# Substitutions in an antibody Fv against a rat Sushi domain

A phenylalanine on a β-strand, just before a short glycine-containing loop, is the landmark of this site on the Sushi domain of rat zona pellucida sperm-binding protein 3 receptor. The binder is an antibody Fv. All structures and effects here come from computational prediction of the interface, and none is measured.

Target: ATCEPPPVINNGKHSGREEDLYTYGSMVIYSCDPSYTLFGNASIVCTVVNKTVGVWSPHPPACEK

Starting Fv: VH: QVQLVQSGAEVKKPGSSVKVSCKASGYTFNNKSIHWVRQAPGQGLEWMGEIIPGFDWTDYNQRFKGRVTITADESTSTAYMELSSLRSEDTAVYYCARTHHDGGELENIWGQGTLVTVSS VL: DIVMTQTPLSLSVTPGQPASISCRSSQSLYYYGYPKLLHWYLQKPGQSPQLLIYEASNRASGVPDRFSGSGSGTDFTLKISRVEAEDVGVYYCMQTYKKPYTFGQGTKLEIK

The predicted pose of the binder on its target:
Amino acid sequence: ATCEPPPVINNGKHSGREEDLYTYGSMVIYSCDPSYTLFGNASIVCTVVNKTVGVWSPHPPACEK
Amino acid sequence: QVQLVQSGAEVKKPGSSVKVSCKASGYTFNNKSIHWVRQAPGQGLEWMGEIIPGFDWTDYNQRFKGRVTITADESTSTAYMELSSLRSEDTAVYYCARTHHDGGELENIWGQGTLVTVSS
Amino acid sequence: DIVMTQTPLSLSVTPGQPASISCRSSQSLYYYGYPKLLHWYLQKPGQSPQLLIYEASNRASGVPDRFSGSGSGTDFTLKISRVEAEDVGVYYCMQTYKKPYTFGQGTKLEIK
């Protein structure tokens, strides 16, 4: 199973590329734009639900001032 | 089985440094967050920082910035925490802990702890 | 830093009776659309901490259903519907909402 591209977040970006194939175990790291603070987990991993559906886990972080 | 095995207890003098190891087994080491947490005798828990092996990414509790360095060696699946300029207040049990989300569930495994005693 | 305040700091419970532990944060742990990043740990005597509840209300694997968590914003509660001897230890809440991550000061649970 594969995951959709990592979720986009406001005031931040992630290390993945849109054209990449995201499979079980793929990981991306988020970073916030300058002057923003990262809340939550900096990384998410492509996992599998019910052995068939790829999902990102945990939720992406938030970037706030 | 997933395990985190830490190095043995240490006795140190003030002003010196200690480096505690945390060897992971039973899972893929890269892309799993490793945290370091300490507990002074009879006290609560204090988060020191984390590393995501494979991404060369670390983050530290500002309280320890400048004294703590967290590293990882992917070839041996081992994380390290080095604390410098030791003081008696640094006497504590130091834990490594792994967190990882898998299938929507959080997996959380702790090492057995490493007692570091700083005595003058 | 977000300060996590637990009450009570100590409690003594007759086996079979319920117990409740409160954890209050100095600022809200809520962000719209994101999970509640408040977790509960148990440290049994002589052992490392172990995860009980993650994201306020989810039981970790292998944790009995007599443990439940609830709350939002600044107020969170861990409940044990029927305390057993194996539940002895120190309970900690932890927030991972904003770094540095911080723990409550702990609640020691003893059997009467």

H: and L: mark the antibody's heavy and light chains, and unprefixed residues belong to the target. Numbering runs sequentially along each chain rather than following an antibody scheme. Each mutant is made from, and compared with, the reference: the best design up to that point.

## H:G103V

H:Gly103, in CDR-H3, hydrogen-bonds to Thr47 through its backbone. Valine here is computed to be neutral, so the starting Fv remains the reference. The new side chain rests against Thr47 and Val49, but the hydrogen bond is gone, and the two effects may cancel.

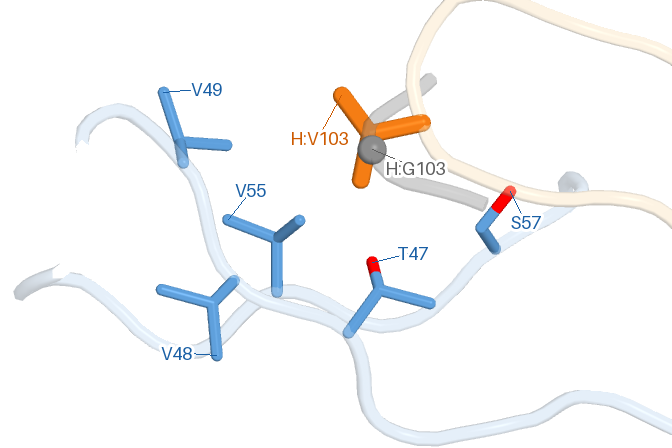
H:G103V near Thr47, Val49 and Ser57, with the old residue in gray, the new in orange and target residues in blue. Throughout, dashed lines are the polar contacts of just the one model drawn; only those that persist from model to model count as bonds in the text.

## L:Y31L

In CDR-L1, L:Tyr31 lies against Ala62 and Glu64 and hydrogen-bonds to the glutamate. Leucine is computed to be strongly favorable, and this mutant becomes the reference. L:Leu31 keeps Ala62, gives up Glu64 and reaches the landmark Phe39. Covering that aromatic ring is probably worth more than a hydrogen bond for which water competes.

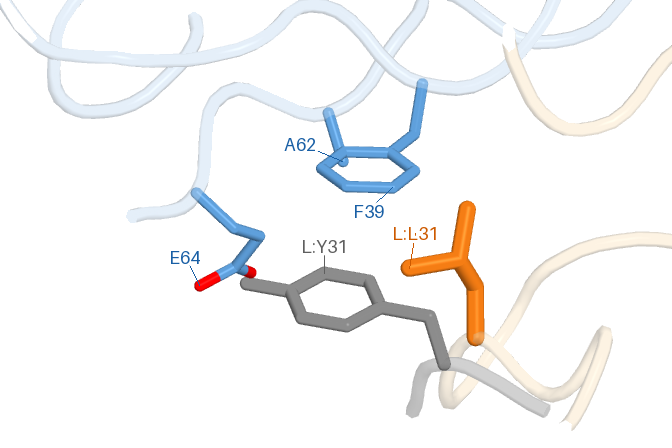
L:Y31L with Phe39, Ala62 and Glu64.

## H:H101L

H:His101 of CDR-H3 sits against Ser57 and Pro58. Its replacement by leucine is computed to be unfavorable, and histidine stays. Leucine touches the same residues, so the contacts do not explain the loss, although a flat, polar ring may be a better neighbor for serine.

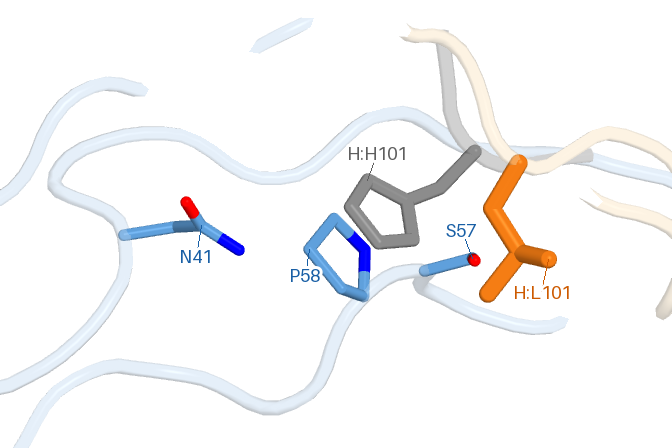
H:H101L with Asn41, Ser57 and Pro58.

## L:L31Q

Glutamine replaces L:Leu31, which contacts Phe39 and Ala62. The substitution is computed to be unfavorable and is dropped. L:Gln31 keeps Ala62 and restores the hydrogen bond to Glu64, and L:Leu37 now meets Gly40, but position 31 loses Phe39. Tyrosine and glutamine thus both suggest that Phe39 is the more valuable partner.

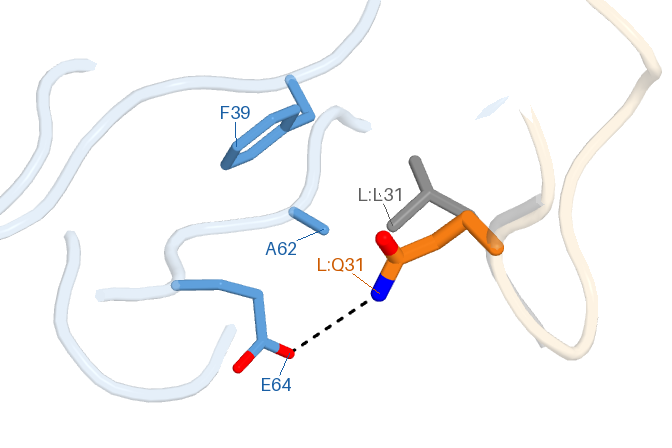
L:L31Q beside Phe39, Ala62 and Glu64.

## L:G33Y

L:Gly33, in CDR-L1, only grazes His59. Tyrosine is computed to make little difference, leaving the reference unchanged. Despite its size, the ring hardly reaches His59 either. Next door, L:Tyr34 gains a hydrogen bond to the Asn41 backbone and loses contact with Pro61, apparently an even trade.

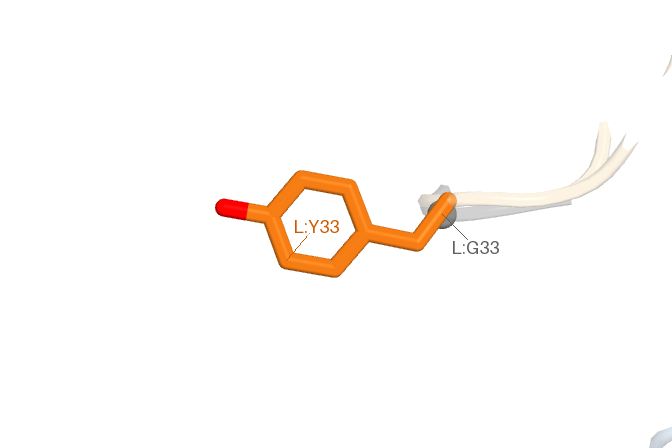
L:G33Y, with no target residue near enough to be drawn.

## L:Y97L

L:Tyr97 of CDR-L3 leans on Phe39 and makes a backbone-to-backbone hydrogen bond with Gly40. The change to leucine is computed to be neutral, and tyrosine is retained. Both interactions survive, suggesting that neither requires an aromatic side chain.

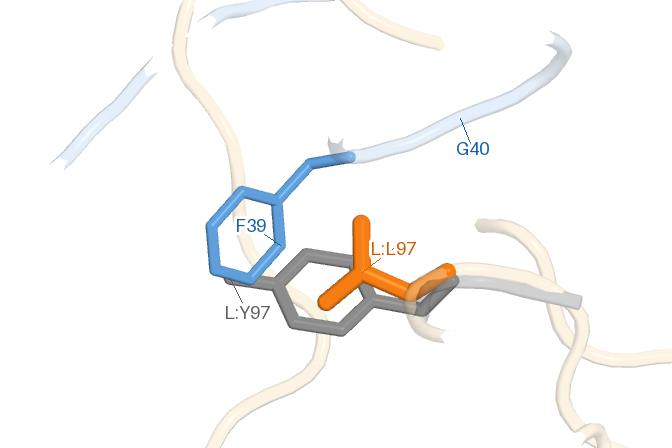
L:Y97L with Phe39 and Gly40.

## H:W57N

In CDR-H2, H:Trp57 spans Ile29 and Ala42. Asparagine is computed to be strongly unfavorable, so the reference stands. It still touches Ile29 but no longer reaches Ala42. A small polar amide probably cannot cover the nonpolar surface that the indole does.

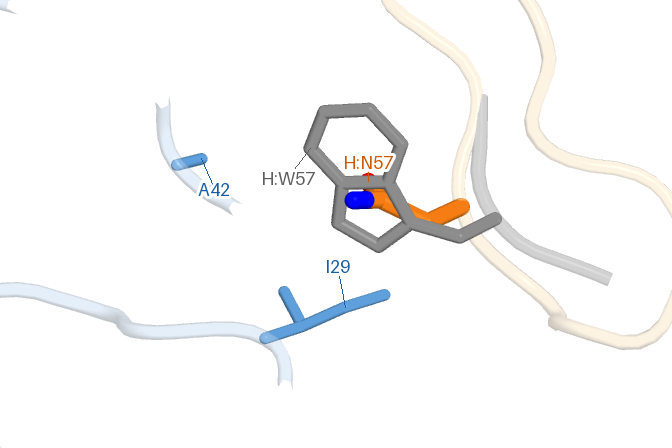
H:W57N with Ile29 and Ala42.

## L:Y97R

Arginine now takes the place of L:Tyr97, the partner of Phe39 and Gly40. The computed effect is neutral, and the substitution is not kept. L:Arg97 preserves the packing and the backbone hydrogen bond, though L:Leu31 loses Ala62. The tolerance here likely arises because the bond needs no particular side chain, while tyrosine, leucine and arginine all offer hydrocarbon to Phe39.

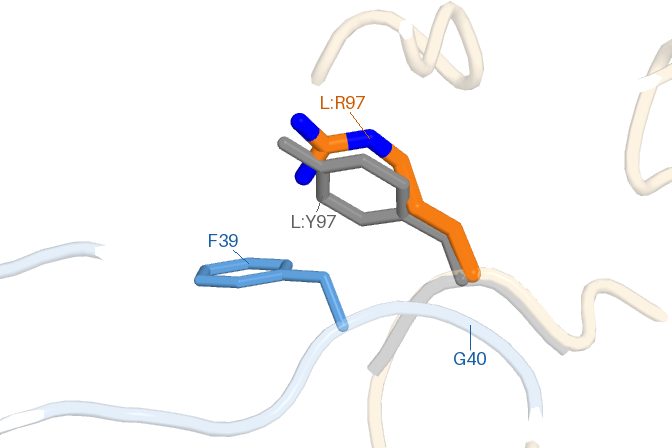
L:Y97R beside Phe39 and Gly40.

## H:G103P

In the current reference, H:Gly103 only brushes Thr47, Val48 and Val49. Proline is computed to be unfavorable, and glycine remains. The ring gains a contact with Ser57, but its restricted backbone may not suit the shape of CDR-H3.

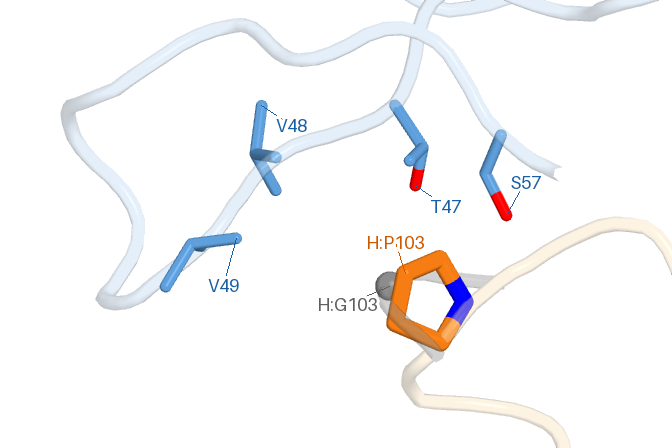
H:G103P with Thr47, Val48, Val49 and Ser57.

## H:I52G

H:Ile52, in CDR-H2, nestles against Met27 and Ile29. Cutting it back to glycine is computed to be strongly unfavorable, and the mutant is set aside. The complex cannot be modelled reliably, so its contacts are unknown. Removing a hydrophobic side chain and loosening the loop are both plausible causes.

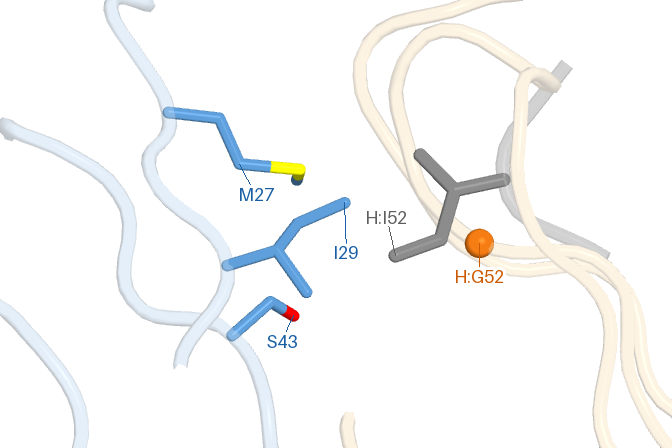
H:I52G laid onto the pose of the reference, with Met27, Ile29 and Ser43.

## H:S33E

H:Ser33 of CDR-H1 has no consistent contact with the target. With glutamate the effect is computed to be strongly favorable, giving a new reference that also carries L:Y31L. H:Glu33 hydrogen-bonds to Asn41 and Ser43. Elsewhere, H:Asp102 settles against Tyr24, while L:Tyr34 loses its packing with Pro60 and its hydrogen bond to that residue's backbone. The likeliest source of the gain is reach: the longer side chain brings a carboxylate to polar partners that serine left unengaged.

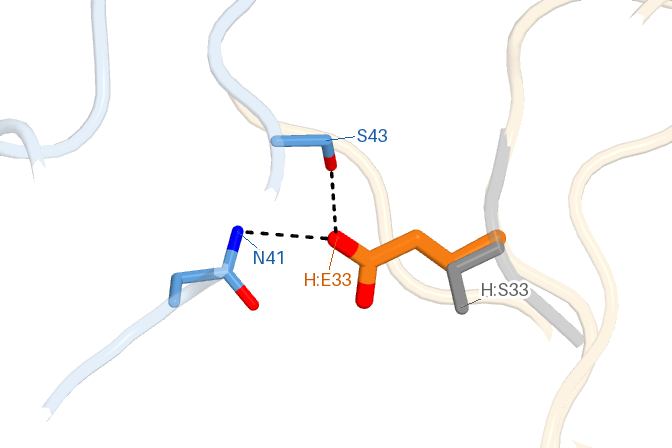
H:S33E with Asn41 and Ser43.

## L:Y34W

L:Tyr34, in CDR-L1, lies along His59, Pro61 and Ala62. Tryptophan is computed to be neutral and is not adopted. It keeps those contacts and hydrogen-bonds to His59, but the L:Gly33 backbone loses its own bond to that histidine. One interaction may simply replace the other.

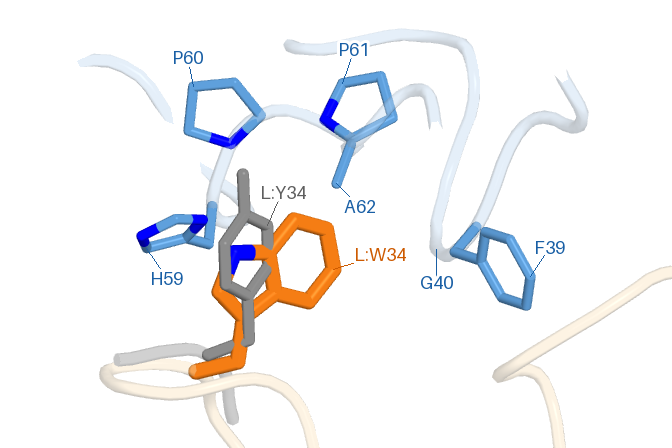
L:Y34W with Phe39, His59, Pro61 and Ala62.

## H:F55L

H:Phe55 of CDR-H2 covers Met27 and Ile29. Leucine is computed to leave things about as they are, so phenylalanine stays. It reaches both residues, which suggests that hydrophobic bulk matters more here than aromaticity.

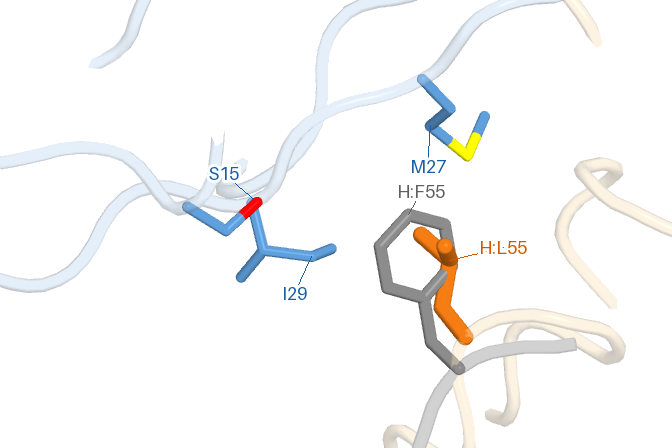
H:F55L with Ser15, Met27 and Ile29.

## H:G103I

Isoleucine replaces H:Gly103, whose backbone hydrogen-bonds to Thr47 in this reference. The substitution is computed to be unfavorable and is discarded. H:Ile103 touches Thr47, Val49, Val55 and Ser57, but the backbone bond disappears. Its neighbors also let go: H:His100 loses Val45, H:His101 loses Ser57, and H:Asp102 loses its hydrogen bond to Tyr24. Valine was tolerated in the starting Fv, whereas this larger side chain seems to fit only by displacing the loop.

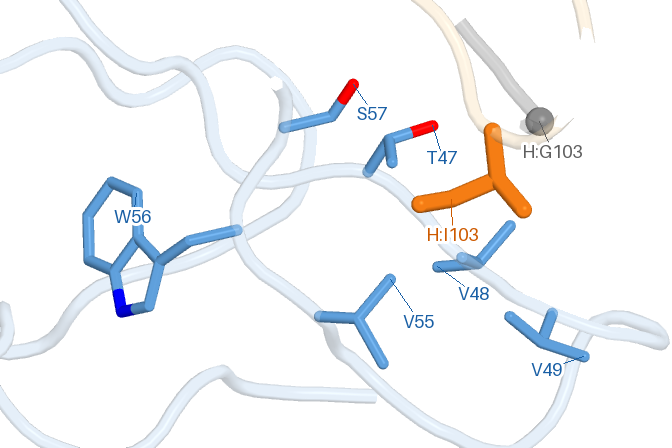
H:G103I with Thr47, Val49, Val55 and Ser57.

## H:I52T

Threonine is substituted for H:Ile52, which contacts Met27 and Ile29. This is computed to be strongly unfavorable, and isoleucine is kept. H:Thr52 touches only Met27. Since threonine preserves the β-branch, this result and the glycine mutant together point to a need for nonpolar volume.

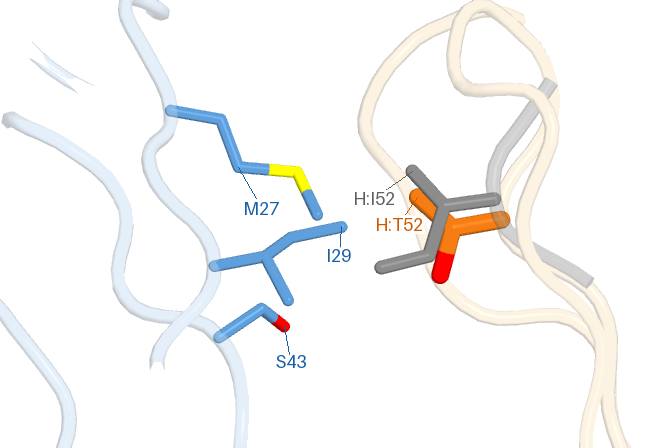
H:I52T with Met27, Ile29 and Ser43.

## H:D102L

H:Asp102, in CDR-H3, rests against Tyr24 and hydrogen-bonds to both Tyr24 and Thr47. Leucine is computed to be strongly unfavorable, leaving the reference as it is. The packing with Tyr24 persists without the hydrogen bonds. As the two side chains are similar in shape, the carboxylate is probably what matters.

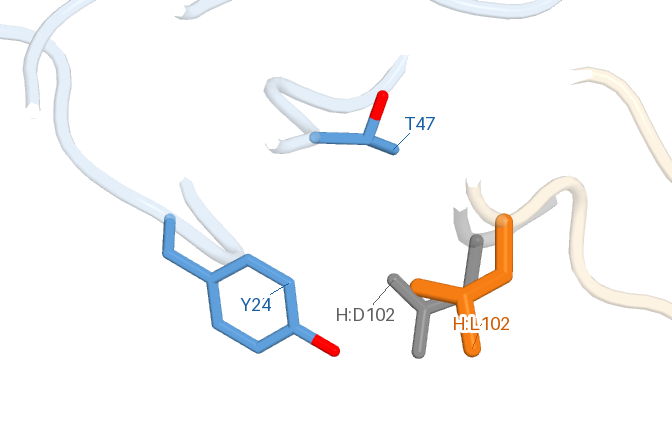
H:D102L with Tyr24 and Thr47.

## L:P35Y

L:Pro35 of CDR-L1 contacts His59. Tyrosine is computed to be favorable and enters the reference. It too lies against His59, and the contacts change mostly around it. L:Leu31 gains His59, while L:Tyr32 meets Pro61 and hydrogen-bonds to its backbone. In exchange, His59 loses its contact with L:Tyr34 and its bond to the L:Gly33 backbone, and H:Asn31 loses its bond to the Gly25 backbone. Replacing proline may let CDR-L1 settle better, though no single contact can be credited.

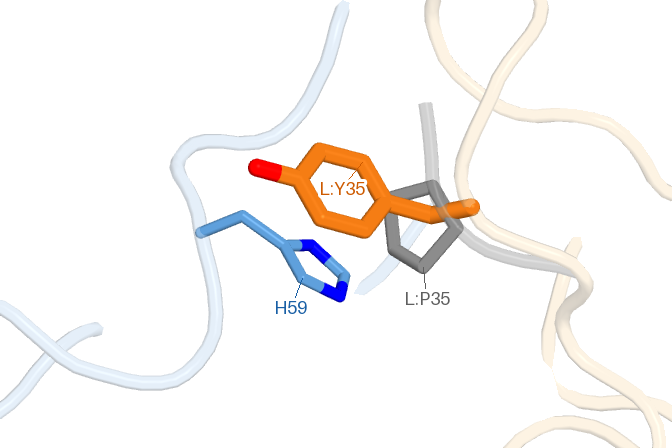
L:P35Y with His59.

## The final Fv and what the target asks of a binder

The best design combines H:S33E with L:Y31L/P35Y. Relative to the start, the combination is computed to be strongly favorable, and its interface is predicted with confidence.

Final Fv: VH: QVQLVQSGAEVKKPGSSVKVSCKASGYTFNNKEIHWVRQAPGQGLEWMGEIIPGFDWTDYNQRFKGRVTITADESTSTAYMELSSLRSEDTAVYYCARTHHDGGELENIWGQGTLVTVSS VL: DIVMTQTPLSLSVTPGQPASISCRSSQSLYLYGYYKLLHWYLQKPGQSPQLLIYEASNRASGVPDRFSGSGSGTDFTLKISRVEAEDVGVYYCMQTYKKPYTFGQGTKLEIK

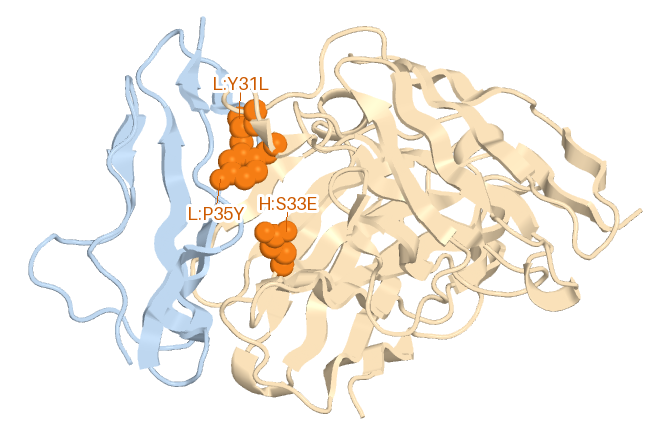
The whole final complex, with the target in pale blue, the Fv in pale orange and the side chains of H:S33E and L:Y31L/P35Y as orange spheres.

The predictions favor nonpolar cover for two patches. Met27, Ile29 and Ala42 call for substantial hydrophobic side chains in CDR-H2: H:Ile52, H:Trp57, and phenylalanine or leucine at H:55. Phe39 is best served by leucine at L:31, supported by L:Lys98 and by L:97, which accepts varied side chains while its backbone holds Gly40. Nearby, tyrosine is preferred to proline at L:35, in an arrangement where it and L:Glu55 meet His59 and L:Tyr32 meets Pro61.

The polar parts of the site are predicted to prefer carboxylates, with H:Glu33 facing Asn41 and Ser43, and H:Asp102 facing Tyr24. Histidine is favored over leucine at H:101, and nothing tried at H:103 improves on glycine.

The predictions argue against small or polar residues at H:52 and H:57, trading Phe39 for Glu64 at L:31, replacing the acid at H:102 with leucine, and putting proline or isoleucine at H:103. Extra bulk at L:33 or L:34 brings no computed gain.